Substitutions in a nanobody against a Thermobacillus NIPSNAP protein

A proline, its side chain closed into a rigid, nonpolar ring, sits in a loop of the target, a NIPSNAP domain-containing protein from Thermobacillus. Nearby lie methionines, a tyrosine and several charged residues.

The target sequence, possibly a single domain of the protein, is: MFICFAEYRIAEENRERYLELMARLRPSYPMVYLYEGTDQPGLFVEVWEAGTREEAERLRAMRLAPDSPWNPVNRLASGTVRMWMFHSV

The binder is a 126-residue nanobody that starts as: QVQLVESGGGLVQAGGSLRLSCAVSGRTASELFMGWFRQAPGKEREFVAGILGLPGRTYVADSAKGRFTISRDNAKNSVYLQMDSLKPEDTALYYCAAIALANAYGYPNAEAYDYWGQGTQVTVSS

A model of the two together, with the target as the first chain:
Amino acid sequence: MFICFAEYRIAEENRERYLELMARLRPSYPMVYLYEGTDQPGLFVEVWEAGTREEAERLRAMRLAPDSPWNPVNRLASGTVRMWMFHSV
Amino acid sequence: QVQLVESGGGLVQAGGSLRLSCAVSGRTASELFMGWFRQAPGKEREFVAGILGLPGRTYVADSAKGRFTISRDNAKNSVYLQMDSLKPEDTALYYCAAIALANAYGYPNAEAYDYWGQGTQVTVSS
């Protein structure tokens, strides 16, 4: 099992818009899990599950592509959205 | 090579219950989006329920919500469809199907699935 992990901040004034956007996107992306920092309001984590390394690489490439359906999320985030890959041990 | 083998179909009276099983070989079921489809005579295959990921997030079609439950046993590498409060309109050939997690955005559509079982018949009499 592999995951792609992204972490970013959403300013309070953008929170409602961000959550509305995610409610529209997430039904089409069942492999995505969304979290907010329990002790850090406005810090969000995306976890993307994949069965193989190749699948994880494709998901990361798609999420970060210039034409990604997820680009509106990037525009709401503070700074550049980056994504790291991890595997289960 | 991924193989899916369904079992547990049969004849049941309306209001009854059945549990369908799908044995998965060649891959670990938790590494796939595992789904159940059904096809009544003269109709297209329709999505019934699906399960993915290590925690086992589930999706159930509106026609089955509250009546059908999908689950996975990782030790047996198997997926189950528990069907309760069965109705005559649930009569169909039920298929286990699977797709790579990276392609799971297509999960409601039969055309997206790469792997299919041969199906198990469920017949609900009034």
């Amino acid at each position: 099992m592999f995951i792609c992990f992204a972490e970013y901040r959403i300013a309070e004034e953008n929170r409602e818009r961000y959550l509305e956007l995610m409610a529209r996107l997430r039904p089409s992306y069942p492999m995505v899990y969304l979290y907010e920092g329990t002790d850090q309001p406005g810090l969000f984590v995306e976890v993307w599950e994949a069965g193989t390394r190749e699948e994880a690489e494709r998901l990361r490439a798609m999420r970060l592509a210039p034409d990604s359906p997820w680009n509106p999320v990037n525009r709401l985030a503070s700074g550049t959205v980056r994504m790291w890959m991890f595997h289960s041990v | 090579q991924v193989q899916l083998v369904e079992s547990g179909g049969g004849l049941v009276q309306a209001g009854g219950s059945l549990r369908l099983s799908c044995a998965v070989s060649g891959r670990t079921a938790s590494e796939l989006f595992m789904g159940w489809f059904r096809q009544a005579p003269g109709k297209e295959r329709e999505f019934v329920a699906g399960i993915l990921g290590l925690p086992g997030r589930t999706y159930v079609a509106d026609s089955a919500k509250g009546r059908f439950t999908i689950s996975r046993d990782n030790a047996k590498n198997s997926v189950y469809l528990q069907m309760d409060s069965l109705k005559p309109e649930d009569t169909a050939l039920y298929y286990c199907a699977a797709i790579a997690l990276a392609n799971a955005y297509g999960y409601p559509n039969a055309e997206a699935y790469d792997y299919w079982g041969q199906g198990t018949q469920v017949t609900v009499s009034s």

All structures and changes in binding here come from computation, and none has been measured. Residues are numbered sequentially along each chain, not by an antibody scheme. Every substitution is in the nanobody, whose binding loops are CDR1, CDR2 and CDR3. Each trial is compared with the baseline, the best design so far. The first baseline is the starting design, which the model cannot place reliably on the target.

Trial 1. R57G in CDR2 and Y105G in CDR3 remove two large side chains, neither of which has contacts that can yet be assigned. With both tried, binding to the target drops, per the model. The variant has no reliable placement either, so contacts cannot explain the loss. The starting design remains the baseline.

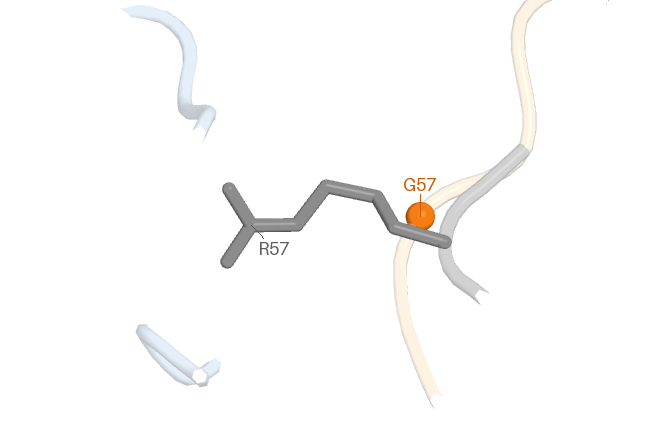
R57G, with the old binder laid onto the new pose, shows the old side chain in gray and the new in orange, while target residues, blue in these close-ups, are too distant to appear. Here and below, any dashes link polar atoms that lie close in one sampled model; a bond that most other predictions lack is treated as absent in the text.

Trial 2. L101I changes a CDR3 leucine, also without assignable contacts, to its isomer. Here's the takeaway: predicted binding improves. A credible pose emerges, with I101 resting on target A50. Isoleucine branches closer to the backbone, which may steady the loop or fit this surface more snugly. L101I enters the baseline.

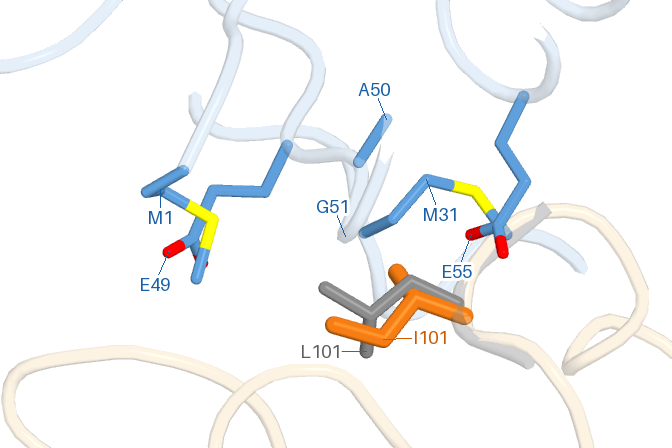
L101I is shown with target M31, E49, A50 and G51.

Trial 3. A102G removes the CDR3 methyl group that lies against E55 and L59 on a target helix. It greatly weakens predicted binding and is discarded. The pose becomes uncertain. Glycine offers no side chain for packing and makes the backbone more flexible, and either effect could account for the loss.

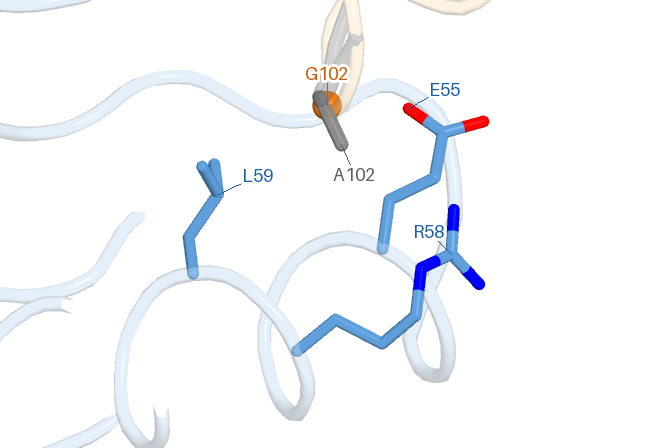
A102G is shown with target E55, R58 and L59.

Trial 4. L54F in CDR2 is paired with A104G in CDR3. L54 touches target M1 and makes a backbone hydrogen bond to target E49, while A104 only grazes target P30 and M31. Modelled binding falls sharply, and the baseline stays. No dependable pose remains. The ring may crowd its site or the glycine may loosen CDR3, but the trial cannot separate these effects.

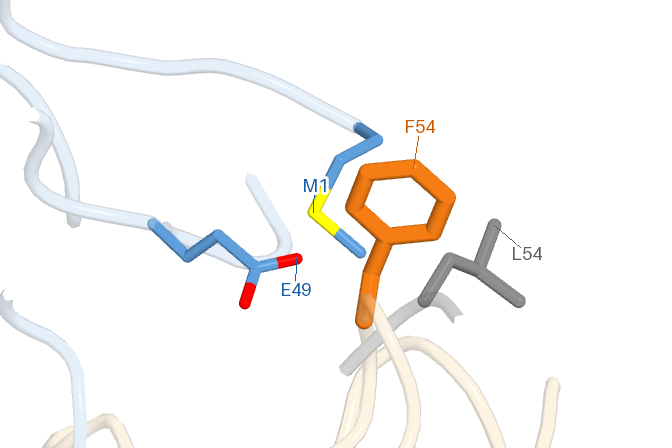
L54F is shown near target M1 and E49, with the variant laid onto the earlier design's pose.

Trial 5. T28S and L32Y alter CDR1 residues with no lasting target contact. L52A shortens a CDR2 leucine lying on target P30 and M31, and I101L reverts the residue on target A50. The takeaway for this set is that predicted binding deteriorates, so it is rejected. S28 and Y32 make no stable contact, and A52 reaches only P30. L101 meets target M31, E49 and A50, and packing on target P30 and Y33 grows elsewhere. However, binder R27 loses its salt bridge to target E55, and binder Y59 its hydrogen bond to the P30 backbone. These losses may outweigh the added packing.

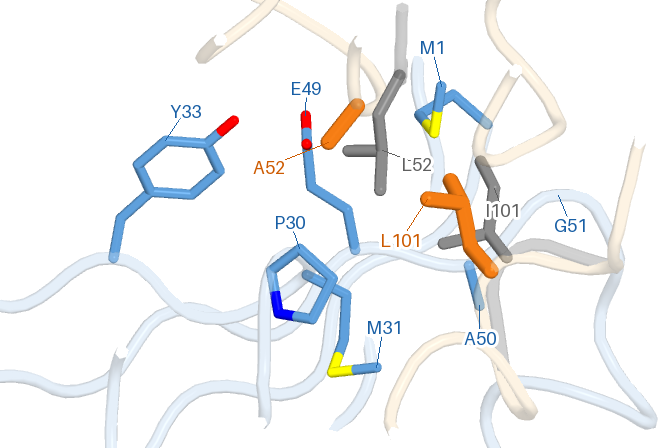
I101L and L52A are shown with target P30, M31, E49 and A50.

Trial 6. L54F returns with R57E, N103D and Y105F. Binder L54 contacts target M1 and E49. R57 hydrogen-bonds to the backbone of target P30 and V32 and lies against Y33, despite the like charge of target R26 nearby. In CDR3, N103 hydrogen-bonds to target R58, and Y105 brushes target S28, P30 and M31. Together the substitutions greatly weaken predicted binding, and none is kept. The pose is no longer trustworthy. Acids near the target's arginines look attractive, but glutamate cannot donate the hydrogen bonds that arginine can, which is one possible cause among several.

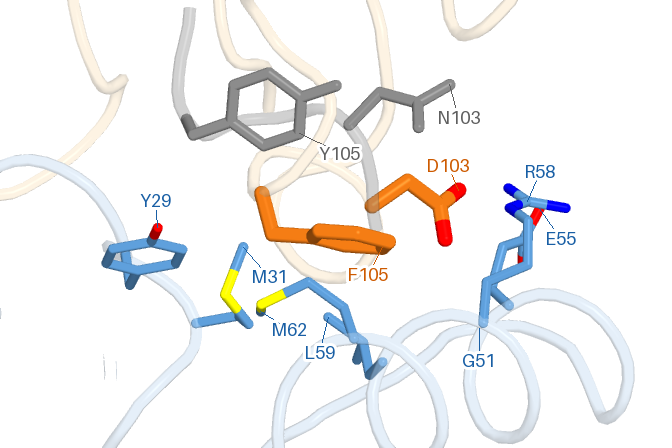
Y105F and N103D are shown with target Y29, M31, E55 and R58.

Trial 7. L54Q puts a polar amide in place of the leucine contacting target M1 and E49. Binding holds steady, per the model, and the baseline is unchanged. Q54 loses the M1 contact but keeps the backbone hydrogen bond to E49. Binder F33 now touches target P30, and I101 reaches target M31 and E49. Either these gains compensate or the leucine's packing contributes little.

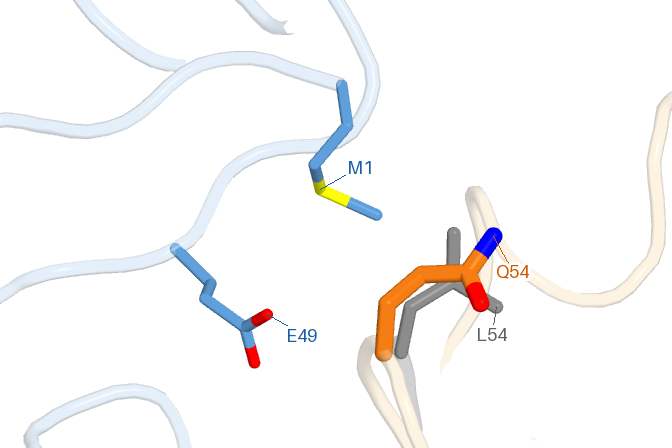
L54Q is shown with target M1 and E49.

Trial 8. L52G strips away the side chain on target P30 and M31, while I101L again changes the residue on target A50. The takeaway is that computed binding deteriorates, and the pair is set aside. The model cannot settle on a pose. As in trial 5, a smaller residue 52 accompanies the reversal of a helpful substitution, so the cost of shrinking L52 alone is unknown.

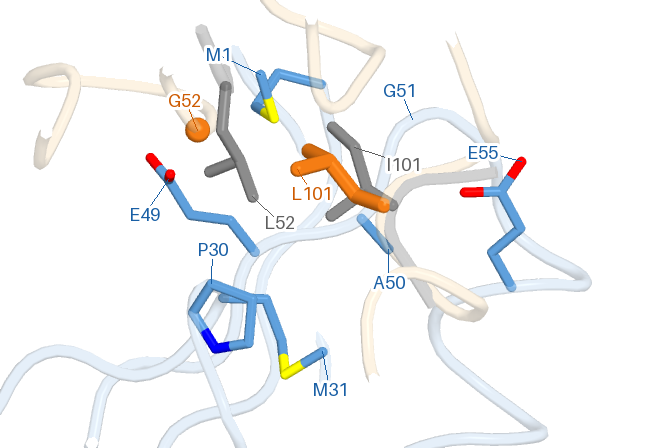
I101L and L52G are shown with target P30, M31, E49 and A50.

Trial 9. R57D and Y59D put two aspartates into CDR2. Both original residues hydrogen-bond to the target backbone at P30, with R57 also engaging target V32 and Y33, and Y59 leaning on the proline ring. The pair weakens predicted binding severely and is dropped. No reliable pose is found. Short, negative side chains are probably poor partners for the backbone carbonyls of this stretch.

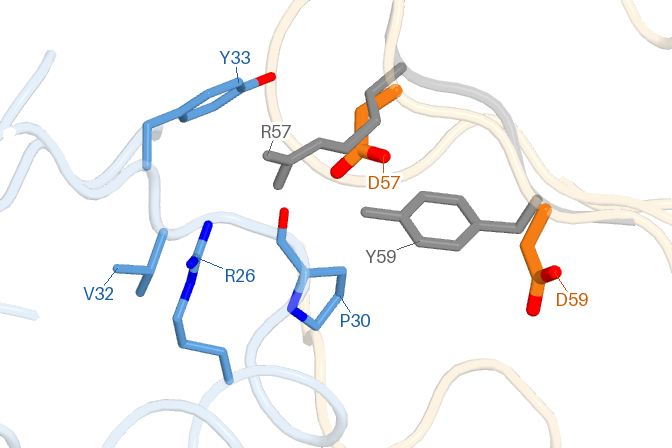
R57D and Y59D are shown near target R26, P30, V32 and Y33, with the variant laid onto the earlier design's pose.

Trial 10. P55L changes a CDR2 proline with no regular target contact. In CDR3, A100P replaces a residue grazing target E55, and Y105V one skimming target S28, P30 and M31. With these tried, binding rises, per the model. L55 settles on target Y33 and V105 on target S28 and Y29, while P100 still only grazes E55. Binder F33 picks up target P30, and I101 adds target M31 and E49. Better nonpolar packing and a stiffer CDR3 are both plausible causes, and all three substitutions join the baseline.

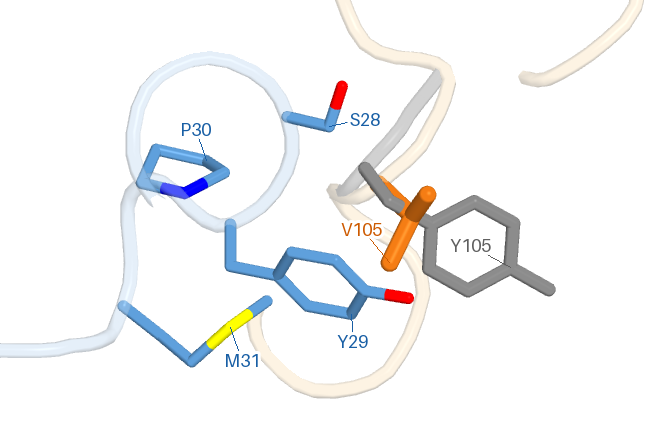
Y105V is shown with target S28, Y29, P30 and M31.

Trial 11. L54Q is retried, now with Y59E. Binder L54 contacts target M1 and E49, and Y59 both touches target P30 and hydrogen-bonds to its backbone. Here's the takeaway: predicted binding improves, and both are carried forward. Q54 keeps the backbone bond to E49, E59 hardly reaches P30, and binder R57 now presses on that proline. The contacts do not readily explain the gain. L54Q made no difference on an earlier baseline, which hints at Y59E without isolating it.

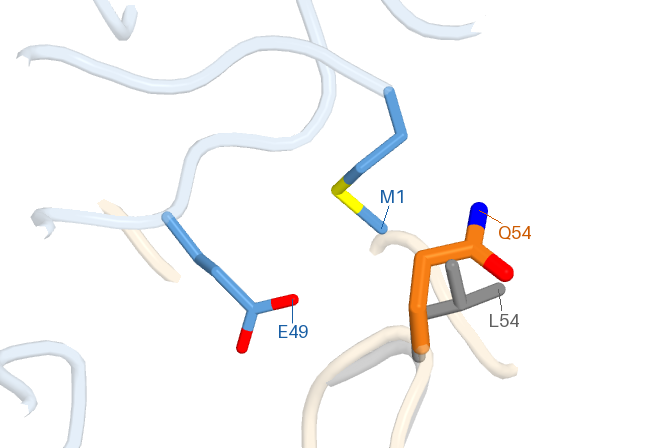
L54Q is shown on this baseline with target M1 and E49.

Trial 12. R57G removes the arginine spanning target P30, V32 and Y33, and V105A trims the valine on target Y29. The combination greatly weakens modelled binding, so the baseline stands. G57 has only a backbone hydrogen bond to Y33, and A105 just skims target S28, P30 and M31. Binder L55 gains contacts with target Y33 and E49, apparently too little to replace the lost hydrogen bonds and packing.

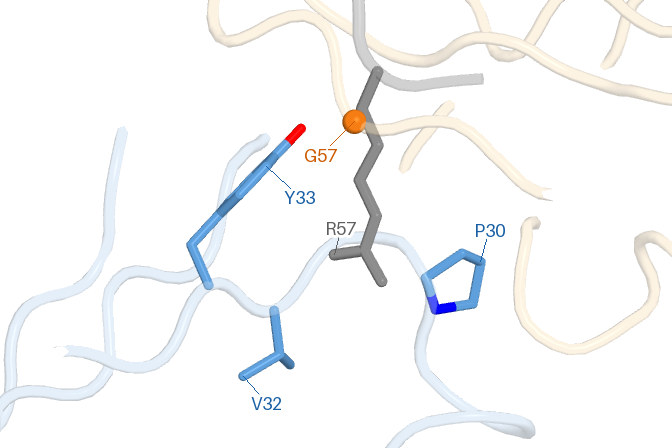
R57G is shown with target P30, V32 and Y33.

Trial 13. L52W enlarges the residue on target P30 and M31, Q54I changes the one backbone-bonded to target E49, and A102E adds an acid against target E55 and L59. Binding drops steeply, per the model, and all three are discarded. The pose is unresolved. Repulsion between binder E102 and target E55 is a reasonable suspect, as is crowding in CDR2.

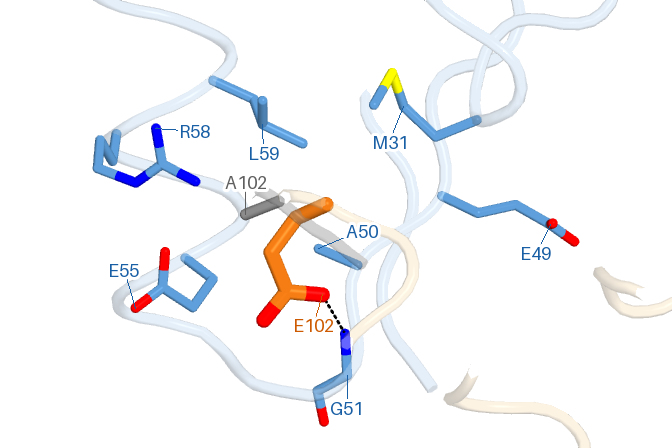
A102E is shown with target E55, R58 and L59.

Trial 14. M34I changes a CDR1 methionine that has no persistent contact with the target. The takeaway is that predicted binding holds steady. I34 makes no lasting contact either, so this exchange of nonpolar residues probably leaves the interface undisturbed. The baseline keeps M34.

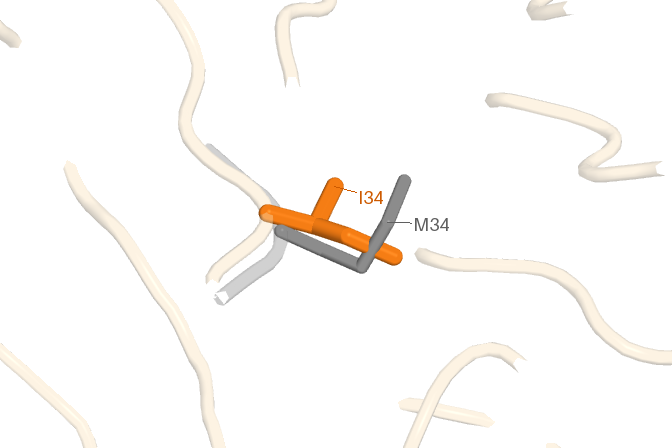
M34I is shown with no target residue close enough to draw.

Trial 15. T28S, F33L and M34I in CDR1 come with P108S in CDR3. Of the old residues, only F33 has a steady contact, with target P30. The set improves predicted binding and becomes the baseline. None of the new residues touches the target consistently. Binder L55 gains packing on target M1 and Y33 and a backbone hydrogen bond to E49, while R57 stops packing on target P30 and V105 leaves target Y29. The benefit seems indirect, perhaps a reseating of the loops, and cannot be assigned to one substitution.

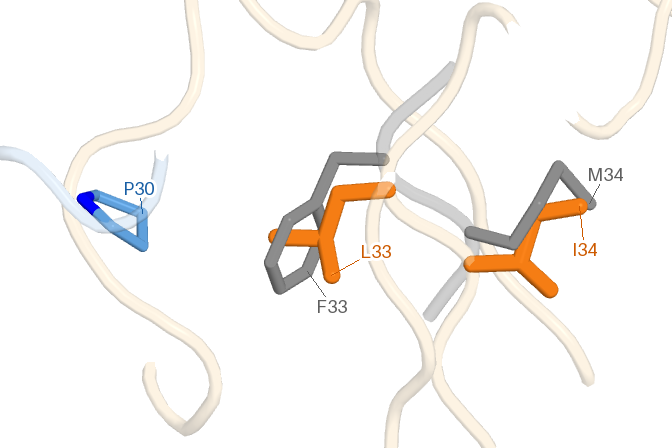
F33L and M34I are shown with target P30.

Trial 16. R57A truncates the arginine engaging target P30, V32 and Y33. A102W puts a large ring against target E55 and L59, and G106M adds a side chain where CDR3 brushes target P27, S28 and P30. Together they lower binding drastically, per the model, and are rejected. The nanobody can no longer be placed with confidence. Lost hydrogen bonds and excess bulk could both contribute.

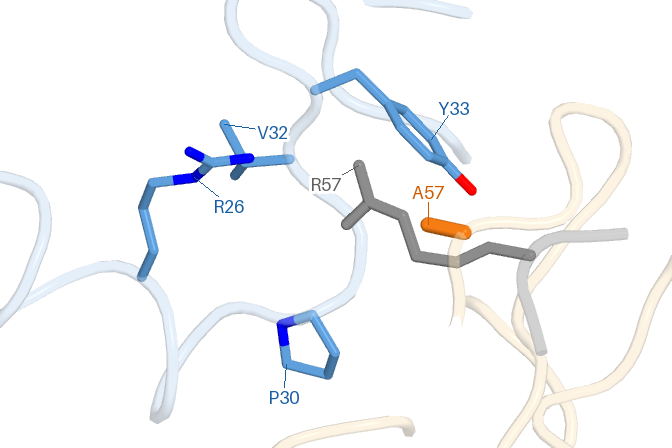
R57A is shown with target R26, P30, V32 and Y33.

Trial 17. G53E adds an acid at a CDR2 glycine that lightly touches target E49. Here's the takeaway: predicted binding deteriorates greatly, and G53 stays. E53 still only grazes E49, and binder Q54 gains packing there. But L52 loses target M31, and L55 loses both target M1 and its backbone bond to E49. Charge repulsion, or a backbone shape that needs glycine, may displace the loop.

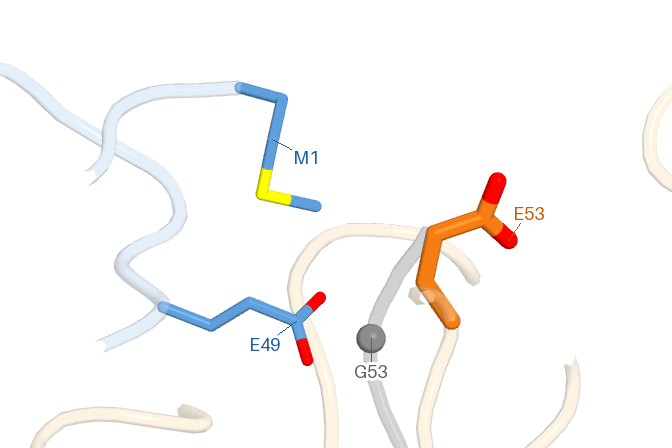
G53E is shown with target M1 and E49.

The best design overall is the baseline from trial 15, with a confident modelled interface and far better predicted binding than the start. It carries T28S, F33L, M34I, L54Q, P55L, Y59E, A100P, L101I, Y105V and P108S.

Its sequence is: QVQLVESGGGLVQAGGSLRLSCAVSGRSASELLIGWFRQAPGKEREFVAGILGQLGRTEVADSAKGRFTISRDNAKNSVYLQMDSLKPEDTALYYCAAIPIANAVGYSNAEAYDYWGQGTQVTVSS

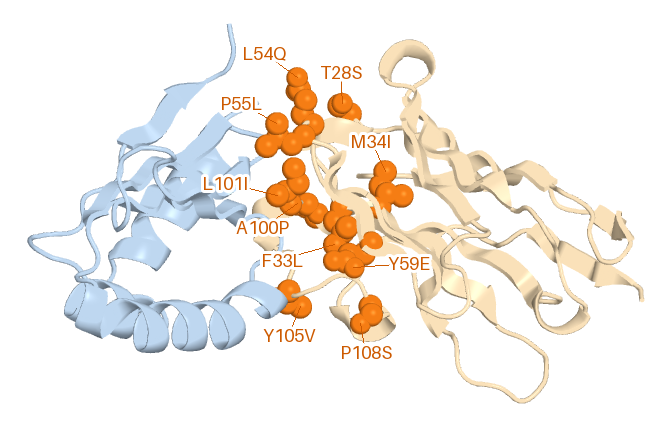
The final complex shows the target in pale blue, the binder in pale orange and side chains that differ from the start as orange spheres.

The predictions favor a binder that surrounds the target's P30 loop with nonpolar packing, here from L52, A104 and Y107. Position 57 appears to need a long hydrogen-bond donor such as arginine, reaching the target backbone at P30 and V32 and lying on Y33, although it is never changed alone. Leucine at 55 covers target M1, Y33 and E49, and both 54 and 55 make backbone hydrogen bonds to E49. Position 54 accepts leucine or glutamine. Isoleucine is preferred to leucine at 101, against target M31, E49 and A50.

On the target helix, the models favor alanine at binder position 102 against E55 and L59, flanked by a salt bridge from binder R27 to E55 and a hydrogen bond from binder N103 to R58. Binder E31 adds packing on target G51.

The clearest substitutions to avoid, each tested alone, are glycine at 102 and glutamate in place of G53. Evidence from combinations also argues against replacing R57, shrinking or enlarging L52, putting phenylalanine at 54, and adding bulk or negative charge at 102.